A minibinder for the Toprim domain of Mycobacterium leprae topoisomerase 1

The surface this binder covered was a patchwork of loops and short stretches of helix, with greasy and aromatic side chains lying among aspartates and arginines. It belongs to the Toprim domain of DNA topoisomerase 1 from Mycobacterium leprae, an enzyme that relaxes supercoiled DNA. Every structure and binding effect described here was computed, so however plausible, none is a measurement.

The target sequence: RRLVIVESPTKARKLSGYLGSAYIVESSRGHIRDLPRTAADVPAKFKSEPWARLGVNVDADFEPLYIITPEKKSTVTELKGLLQGVDELYLATDGDREGEAIAWHLMQTLKPRVPVKRMVFHEIT

The starting binder, 78 residues long: MEFTKEEVKKIFKEFEGADEKVEEFLKENKNDKIPAEVVIRFFLKLVVDAQLKGKKIPKSSARKIILKKAKKIQKNLQ

In silico complex, binder last:
């Protein structure tokens, strides 16, 4: 079986209808990581860093501190669970720069141990 | 420390391609005066998003002003 991740629930429903039962199609519901919004979002190991409250280290070439946003924690847990039951992962976010960024965040967060392919479905709008 | 909406517009005037996001940011803030930390977070988000999307960020006086204030805030949080 194969896991396919798209940006939105609407796209996931449409694509699931095209691909059939060999595919599990799920949504990331947009971006799963972002900069911390509050001090509570900052991981404990970074709380002593002077830049951590801003979420961006301006002295290190604007290196961002990405966190899994509170509203996406359950989504990430669900996707990790689905990954354990599949043979392949397909990152099927849109082919624009925002879609590529979402795919990058998914790779960094999920760290899949199965083969990963990047796919763009031009016909599912 | 605070910025007025007019000061924010002036600071980001030279930040090409950001006009729509700047207007949205100003609309979300009901008060004329916006805390400096909020403005700095907005600027940093713009920079990080542009970098992730492979866009070049032009050098500007706004970047120098915001960077100087961001470093001051980092210092004061220690």
């Amino acid at each position: 079986r194969r896991l396919v991740i798209v940006e939105s629930p609407t796209k996931a429903r449409k694509l699931s209808g095209y691909l059939g039962s060999a595919y599990i199609v799920e949504s990331s519901r947009g971006h799963i990581r972002d900069l911390p919004r509050t001090a509570a979002d900052v991981p404990a190991k970074f709380k002593s860093e002077p830049w951590a409250r801003l979420g961006v280290n301006v002295d290190a070439d604007f290196e961002p501190l990405y966190i899994i946003t509170p509203e996406k924690k359950s989504t990430v847990t669900e996707l990790k669970g689905l990954l354990q039951g599949v043979d392949e992962l397909y990152l099927a976010t849109d082919g624009d720069r925002e879609g590529e960024a979402i795919a990058w965040h998914l790779m960094q967060t999920l760290k899949p141990r199965v083969p990963v392919k990047r796919m763009v479905f031009h016909e599912i709008t | 420390m605070e910025f007025t909406k007019e000061e924010v517009k002036k600071i980001f005037k030279e930040f090409e391609g950001a006009d729509e996001k700047v207007e949205e940011f100003l609309k979300e803030n009901k008060n004329d005066k916006i805390p400096a930390e909020v403005v700095i977070r907005f600027f940093l988000k713009l920079v990080v998003d542009a970098q992730l999307k492979g866009k070049k960020i032009p050098k500007s006086s706004a970047r120098k002003i915001i960077l100087k204030k961001a470093k001051k805030i980092q210092k004061n949080l220690q």

The binder met the target with its third and fourth helices. From the third, Leu44, Val47 and Val48 covered a patch that included the target's Leu54, Val56, Phe62 and Pro64, while Glu37 and Lys45 formed salt bridges with target Arg53 and Asp34, respectively. The fourth helix ran past target Phe62, Val58 and Trp51. A script chose the swaps, always in the binder, and each variant was built on and compared with the best design so far, the incumbent.

1. The first variant combined Arg41 to Lys, Lys53 to Asn and Lys55 to Arg. In helix 3, Arg41 had touched target Leu54 and hydrogen-bonded to the backbone of target Arg53, close to that residue's positive charge. Lys53 had met target Arg97 through packing and a backbone hydrogen bond, while Lys55, in a loop, had no steady contact. The predicted outcome was a gain, and all three swaps were carried forward. Lys41 kept Leu54, and both Asn53 and Arg55 lay against Arg97. Less repulsion near target Arg53 may have helped, though Arg55 brought like charges together elsewhere, and no swap can be credited alone.

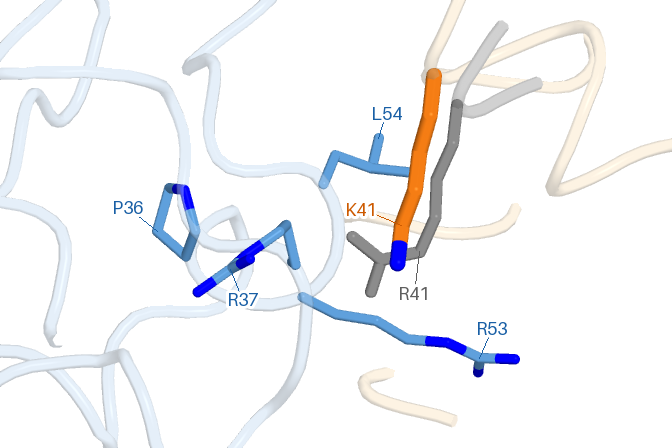
Arg41 to Lys near target Arg37, Arg53 and Leu54, with the old side chain gray, the new one orange and target residues blue. Only one of the repeated predictions is pictured each time, with dashes for its possible hydrogen bonds; the text follows the consensus of the predictions, so the two can differ.

2. Leu67, in helix 4, had rested on target Phe62 and was changed to Lys. This left the modelled hold tighter, and the variant became the incumbent. Lys67 lay along target Val58 and Asp59 and formed a salt bridge with the latter, while binder Arg63 came to touch Phe62. Lysine probably suited the spot because it offers a greasy stem to the valine and a charged tip to the aspartate.

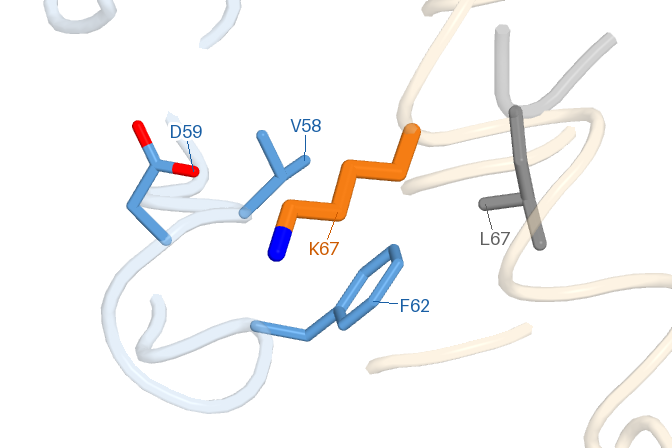
Leu67 to Lys, with target Val58, Asp59 and Phe62.

3. Lys45, the helix 3 residue that paired with target Asp34 and leaned on target Leu35, became Leu. Predicted binding was far lower, and the binder could no longer be placed with confidence. Leucine cannot form a salt bridge, so the likely cost was leaving the aspartate without its partner.

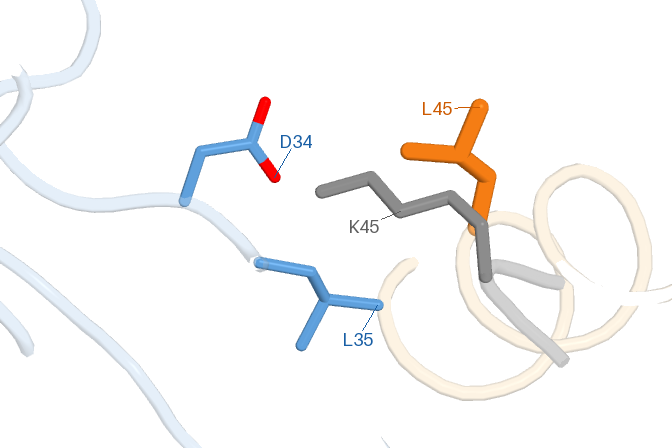
Lys45 to Leu, overlaid on the earlier pose, with target Asp34 and Leu35.

4. The binder was changed by Leu52 to Ile, where helix 3 met target Ala101 and Trp104. What followed in the model was severe impairment. Ile52 touched the same residues, although binder Lys45 lost touch with target Leu35. The contacts hardly explain so large a drop, but isoleucine branches next to the backbone and may have fitted this part of the helix less well.

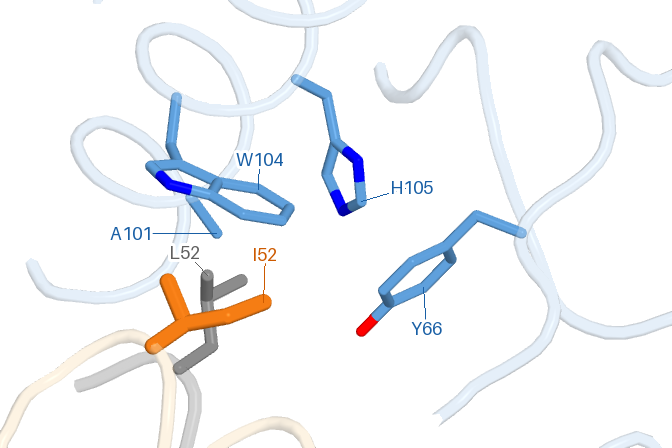
Leu52 to Ile, with target Ala101, Trp104 and His105.

5. Gln51 to Asn, Lys67 to Phe and Gln74 to Leu came together. Gln51 had hydrogen-bonded to the backbone of target Phe62, Lys67 had engaged target Val58 and Asp59, and Gln74 had nestled against target Pro50, Trp51 and Leu54. Against the incumbent, the computed outcome was a heavy loss, with no reliable binding position. The shorter Asn might have missed the backbone, and Phe could not keep the salt bridge, but the blame cannot be divided.

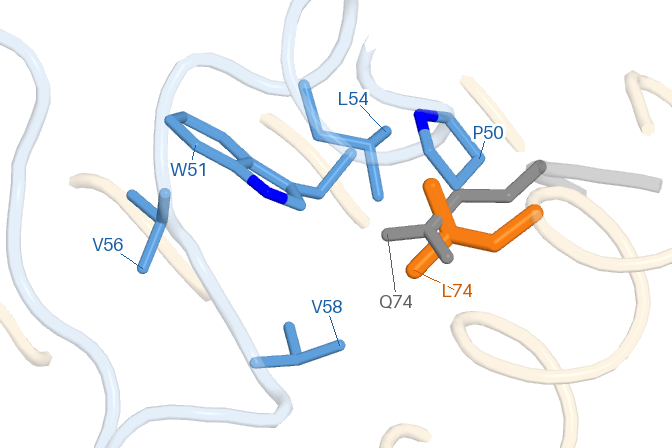
Gln74 to Leu, with target Pro50, Trp51 and Leu54.

6. Val22 to Leu altered a helix 2 residue with no lasting target contact. It left the predicted grip tighter and was kept. Leu22 stayed off the target too, so contacts offer no explanation. Leucine favors helices more than valine does, and it may have steadied the binder's own fold.

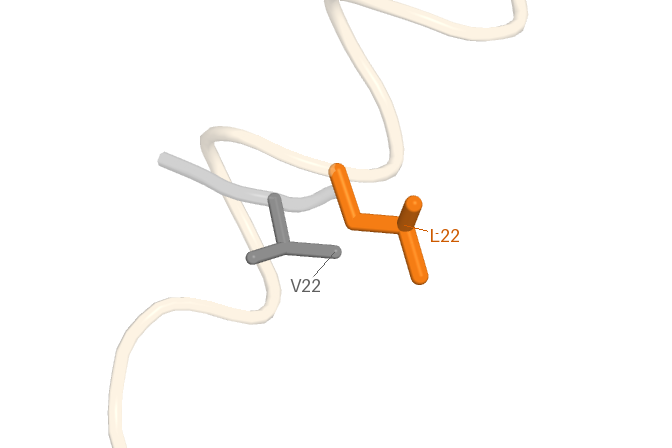
Val22 to Leu, with no target residue near enough to draw.

7. Lys10 to Glu reversed a charge in helix 1, away from the interface. Computed binding was much lower. Glu10 made no steady target contact either, leaving the cause unclear, though a disturbed charge balance within the binder is one possibility.

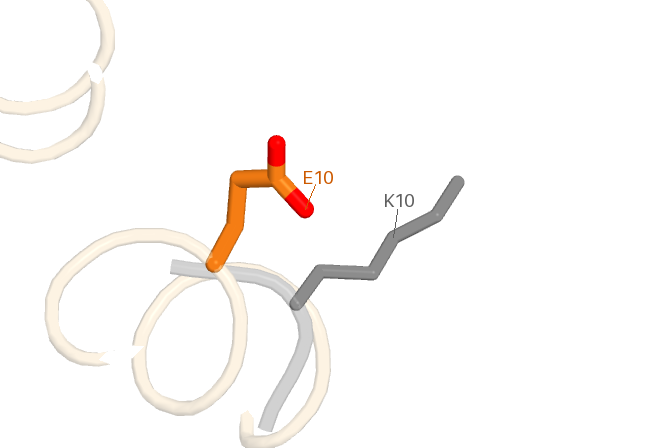
Lys10 to Glu, with the old binder overlaid on the new pose and no target residue in range.

8. Next came Lys41 to Gln, at a position that lay against target Leu54. The modelled result was a large impairment, and the binder's placement became uncertain. Both Arg and Lys had been accommodated here, which suggests that length or positive charge mattered, even with target Arg53 nearby.

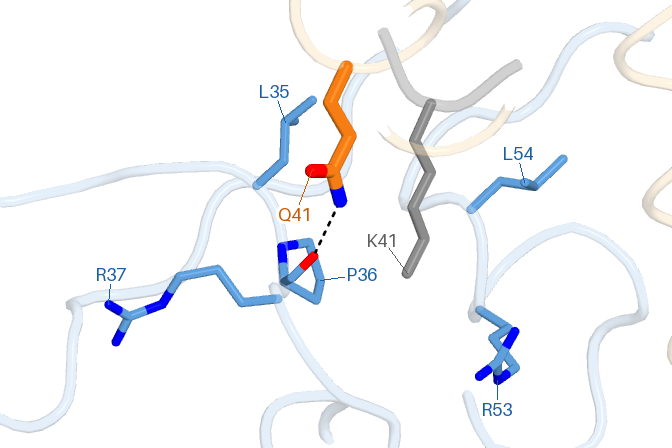
Lys41 to Gln, with target Arg37, Arg53 and Leu54.

9. This variant joined Glu37 to Asp, Lys41 to Glu and Arg55 to Gln. The old residues had, respectively, paired with target Arg53, touched target Leu54 and sat against target Arg97. The predicted outcome was a steep loss, without a dependable pose. Asp may have been too short for the salt bridge, and position 41 again lost its positive charge, but neither effect was isolated here.

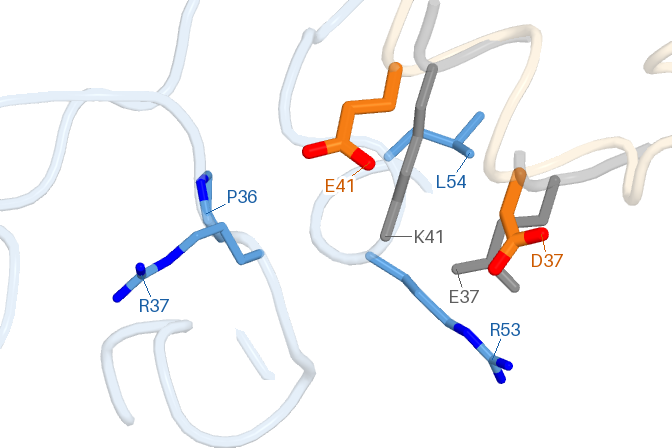
Lys41 to Glu and Glu37 to Asp, overlaid on the earlier pose, with target Arg37, Arg53 and Leu54.

10. Leu44 to Ile, Arg63 to His and Leu77 to Phe were made at once. Leu44 had spanned target Leu54, Val56 and Phe62, Arg63 had also touched Phe62, and Leu77 had rested against target Arg53. The swaps left the expected hold far looser, and no trustworthy complex emerged. Each reshaped a packing side chain, so any of them could have spoiled the fit.

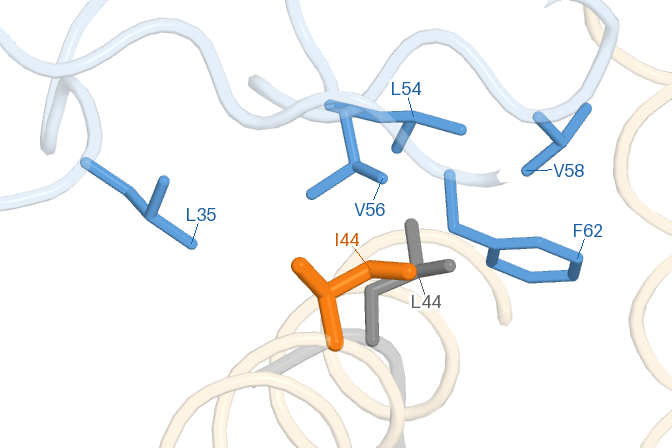
Leu44 to Ile, overlaid on the earlier pose, with target Leu54, Val56 and Phe62.

11. Arg63 to Asn changed that helix 4 neighbor of target Phe62 by itself. Predicted binding fell sharply, and the model could not settle on a pose. Asn probably lacked the reach to cover the ring, and it offered no positive charge to the adjacent target Asp61.

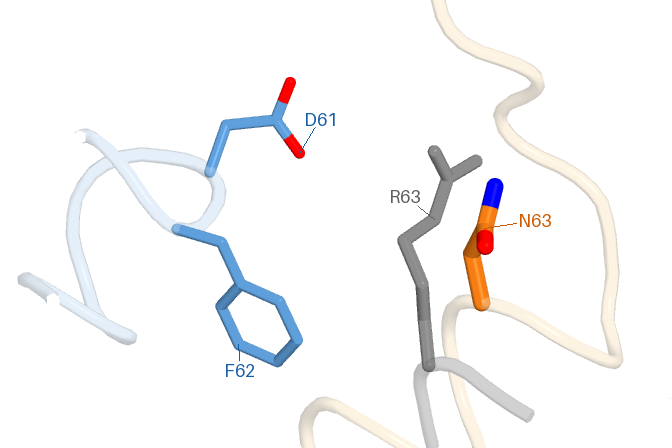
Arg63 to Asn, with target Asp61 and Phe62.

12. Gln74, tucked against target Pro50, Trp51 and Leu54, was swapped for Tyr. Severe impairment followed in the prediction, with no convincing placement. A rigid ring may have been too bulky here. Together with the earlier, confounded Leu swap, this hinted that the site preferred a slender polar side chain.

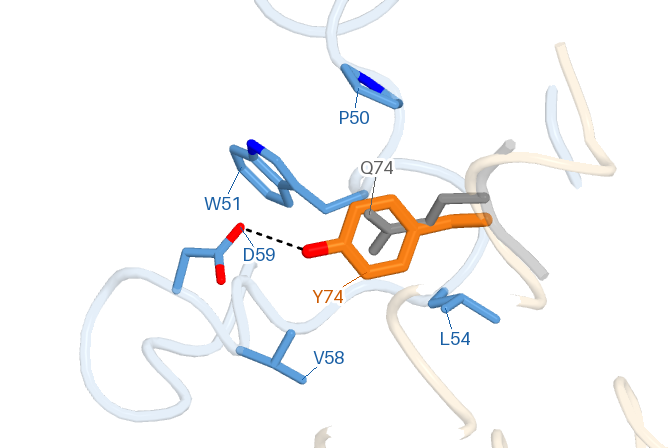
Gln74 to Tyr, with target Pro50, Trp51 and Leu54.

13. Leu77 to Val shortened a residue near the end of helix 4 that had leaned on target Arg53. The computed outcome was a large loss. Val77 had no steady target contact, and although binder Val48 picked up target Tyr66, that did not compensate. Leucine's extra length was probably needed to reach the arginine.

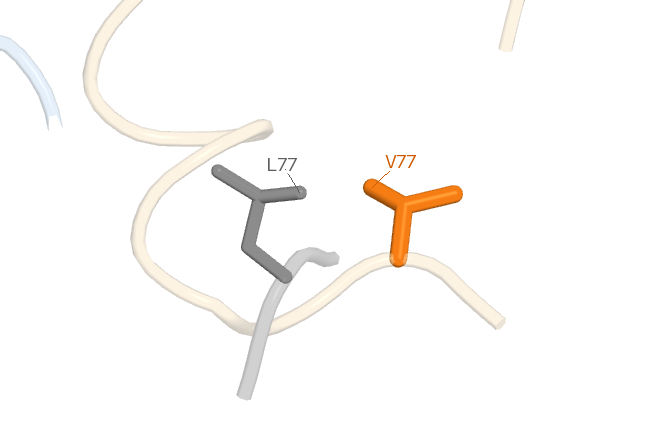
Leu77 to Val, with the old binder overlaid on the new pose and no target residue close enough to show.

14. Glu37 to Arg, Val48 to Ser and Ala70 to Val arrived together. Glu37 had paired with target Arg53, Val48 had covered target Val56 and Pro64, and Ala70, in helix 4, had touched target Val58. The modelled hold was much looser, and the pose was unreliable. Facing arginine with arginine, putting a hydroxyl on a greasy patch and crowding a small site were all plausible causes.

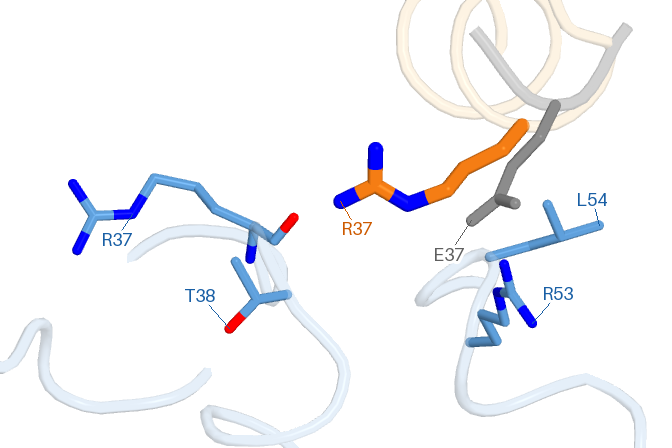
Glu37 to Arg, overlaid on the earlier pose, with target Arg37, Arg53 and Leu54.

15. Ala70 to Asn was then tried alone, at the same contact with target Val58. Expected binding was far lower, and the binder found no clear seat. A larger, polar side chain probably fitted poorly so close to the valine.

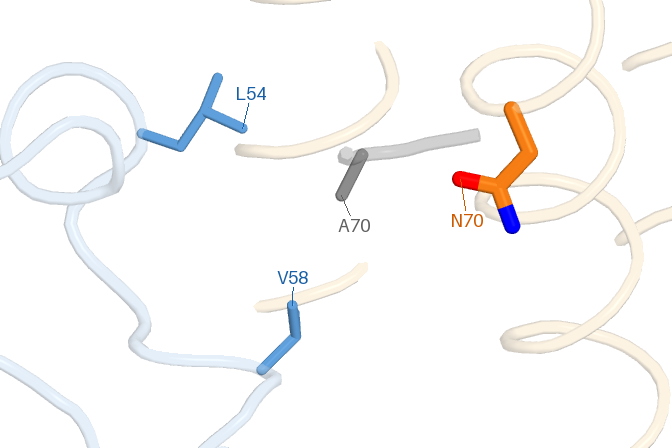
Ala70 to Asn, overlaid on the earlier pose, with target Leu54 and Val58.

16. Ala70 to Gly removed the methyl group that touched target Val58. The predicted consequence was a major impairment, again with an uncertain pose. Glycine gives up that packing and tends to loosen helices. With both larger and smaller replacements faring badly, alanine appeared to be the size this spot called for.

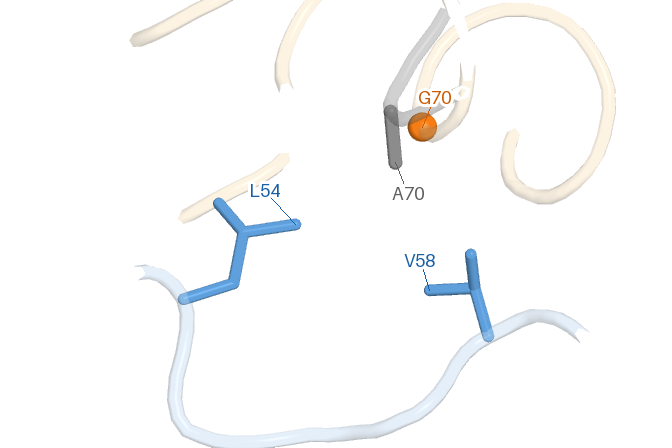
Ala70 to Gly, with target Leu54 and Val58.

17. Val47 to Ile enlarged a helix 3 residue lying against target Phe62. The computed outcome was a gain, making this variant the incumbent. Ile47 had the same partner, so its extra carbon probably filled the space beside the ring more snugly while keeping valine's branching.

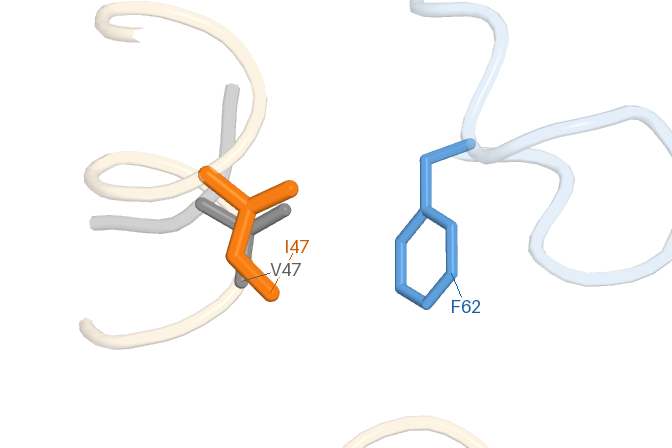
Val47 to Ile, with target Phe62.

18. Ile73, in helix 4, only grazed target Leu54 and was changed to Leu. This left the predicted hold about as it was, and the incumbent stayed. Leu73 made fuller contact with Leu54, but binder Lys41 lost a hydrogen bond it had been making to the backbone of target Arg53. The two effects may have cancelled.

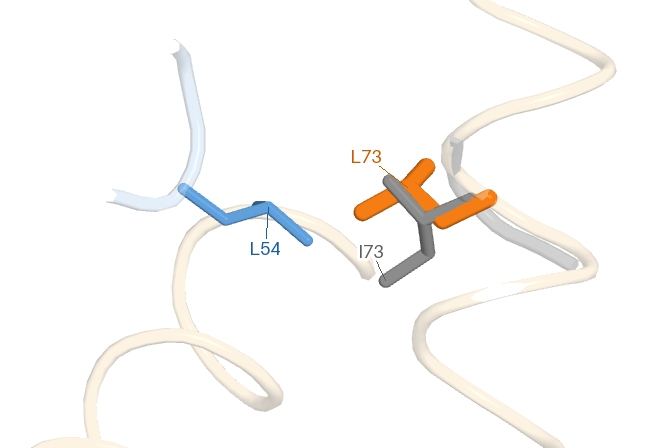
Ile73 to Leu, with target Leu54.

19. Glu14 to Leu replaced a helix 1 residue that had no regular contact with the target. Modelled binding was essentially steady, and the swap was not kept. Leu14 also stayed clear of the target, which presumably left the interface little affected.

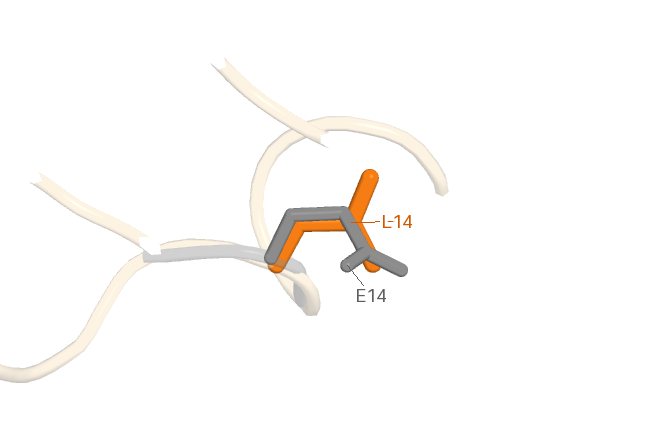
Glu14 to Leu, with no target residue within drawing range.

The best design overall was variant 17, carrying Val22 to Leu, Arg41 to Lys, Val47 to Ile, Lys53 to Asn, Lys55 to Arg and Leu67 to Lys. It was predicted to bind far better than the start, and its interface was modelled with confidence.

Its sequence: MEFTKEEVKKIFKEFEGADEKLEEFLKENKNDKIPAEVVIKFFLKLIVDAQLNGRKIPKSSARKIIKKKAKKIQKNLQ

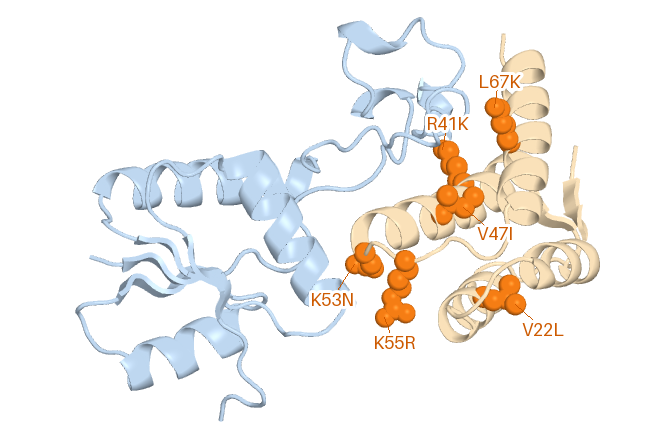
The final complex, with the target pale blue, the binder pale orange and side chains that differ from the start as orange spheres.

For this target, the predictions favored a closely fitted greasy center. The binder's Leu44, Ile47 and Val48 covered the target's Leu54, Val56, Phe62 and Pro64, with Ile preferred to Val at 47. The binder also did best with Leu at 52 against target Ala101 and Trp104, Ala at 70 near target Val58, Gln at 74 beside target Trp51, and Leu at 77 to reach target Arg53.

Around that center, the predictions favored long side chains with complementary charges. Binder Lys45 paired with target Asp34, Arg63 with target Asp61, Lys67 and Lys71 with target Asp59, and Glu37 with target Arg53. Binder Lys41 and Gln51 hydrogen-bonded to the target's backbone at Arg53 and Phe62, respectively, though the roles of positions 37, 44, 48 and 51 were never tested singly.

In the models, the changes to avoid were trading the binder's long positive residues at 41, 45 or 63 for shorter neutral ones, putting Ile at 52 or Val at 77, resizing Ala70, and placing a bulky ring at 74. Distance from the target was no guarantee of safety either, since the predictions favored both Leu at 22 and keeping Lys at 10.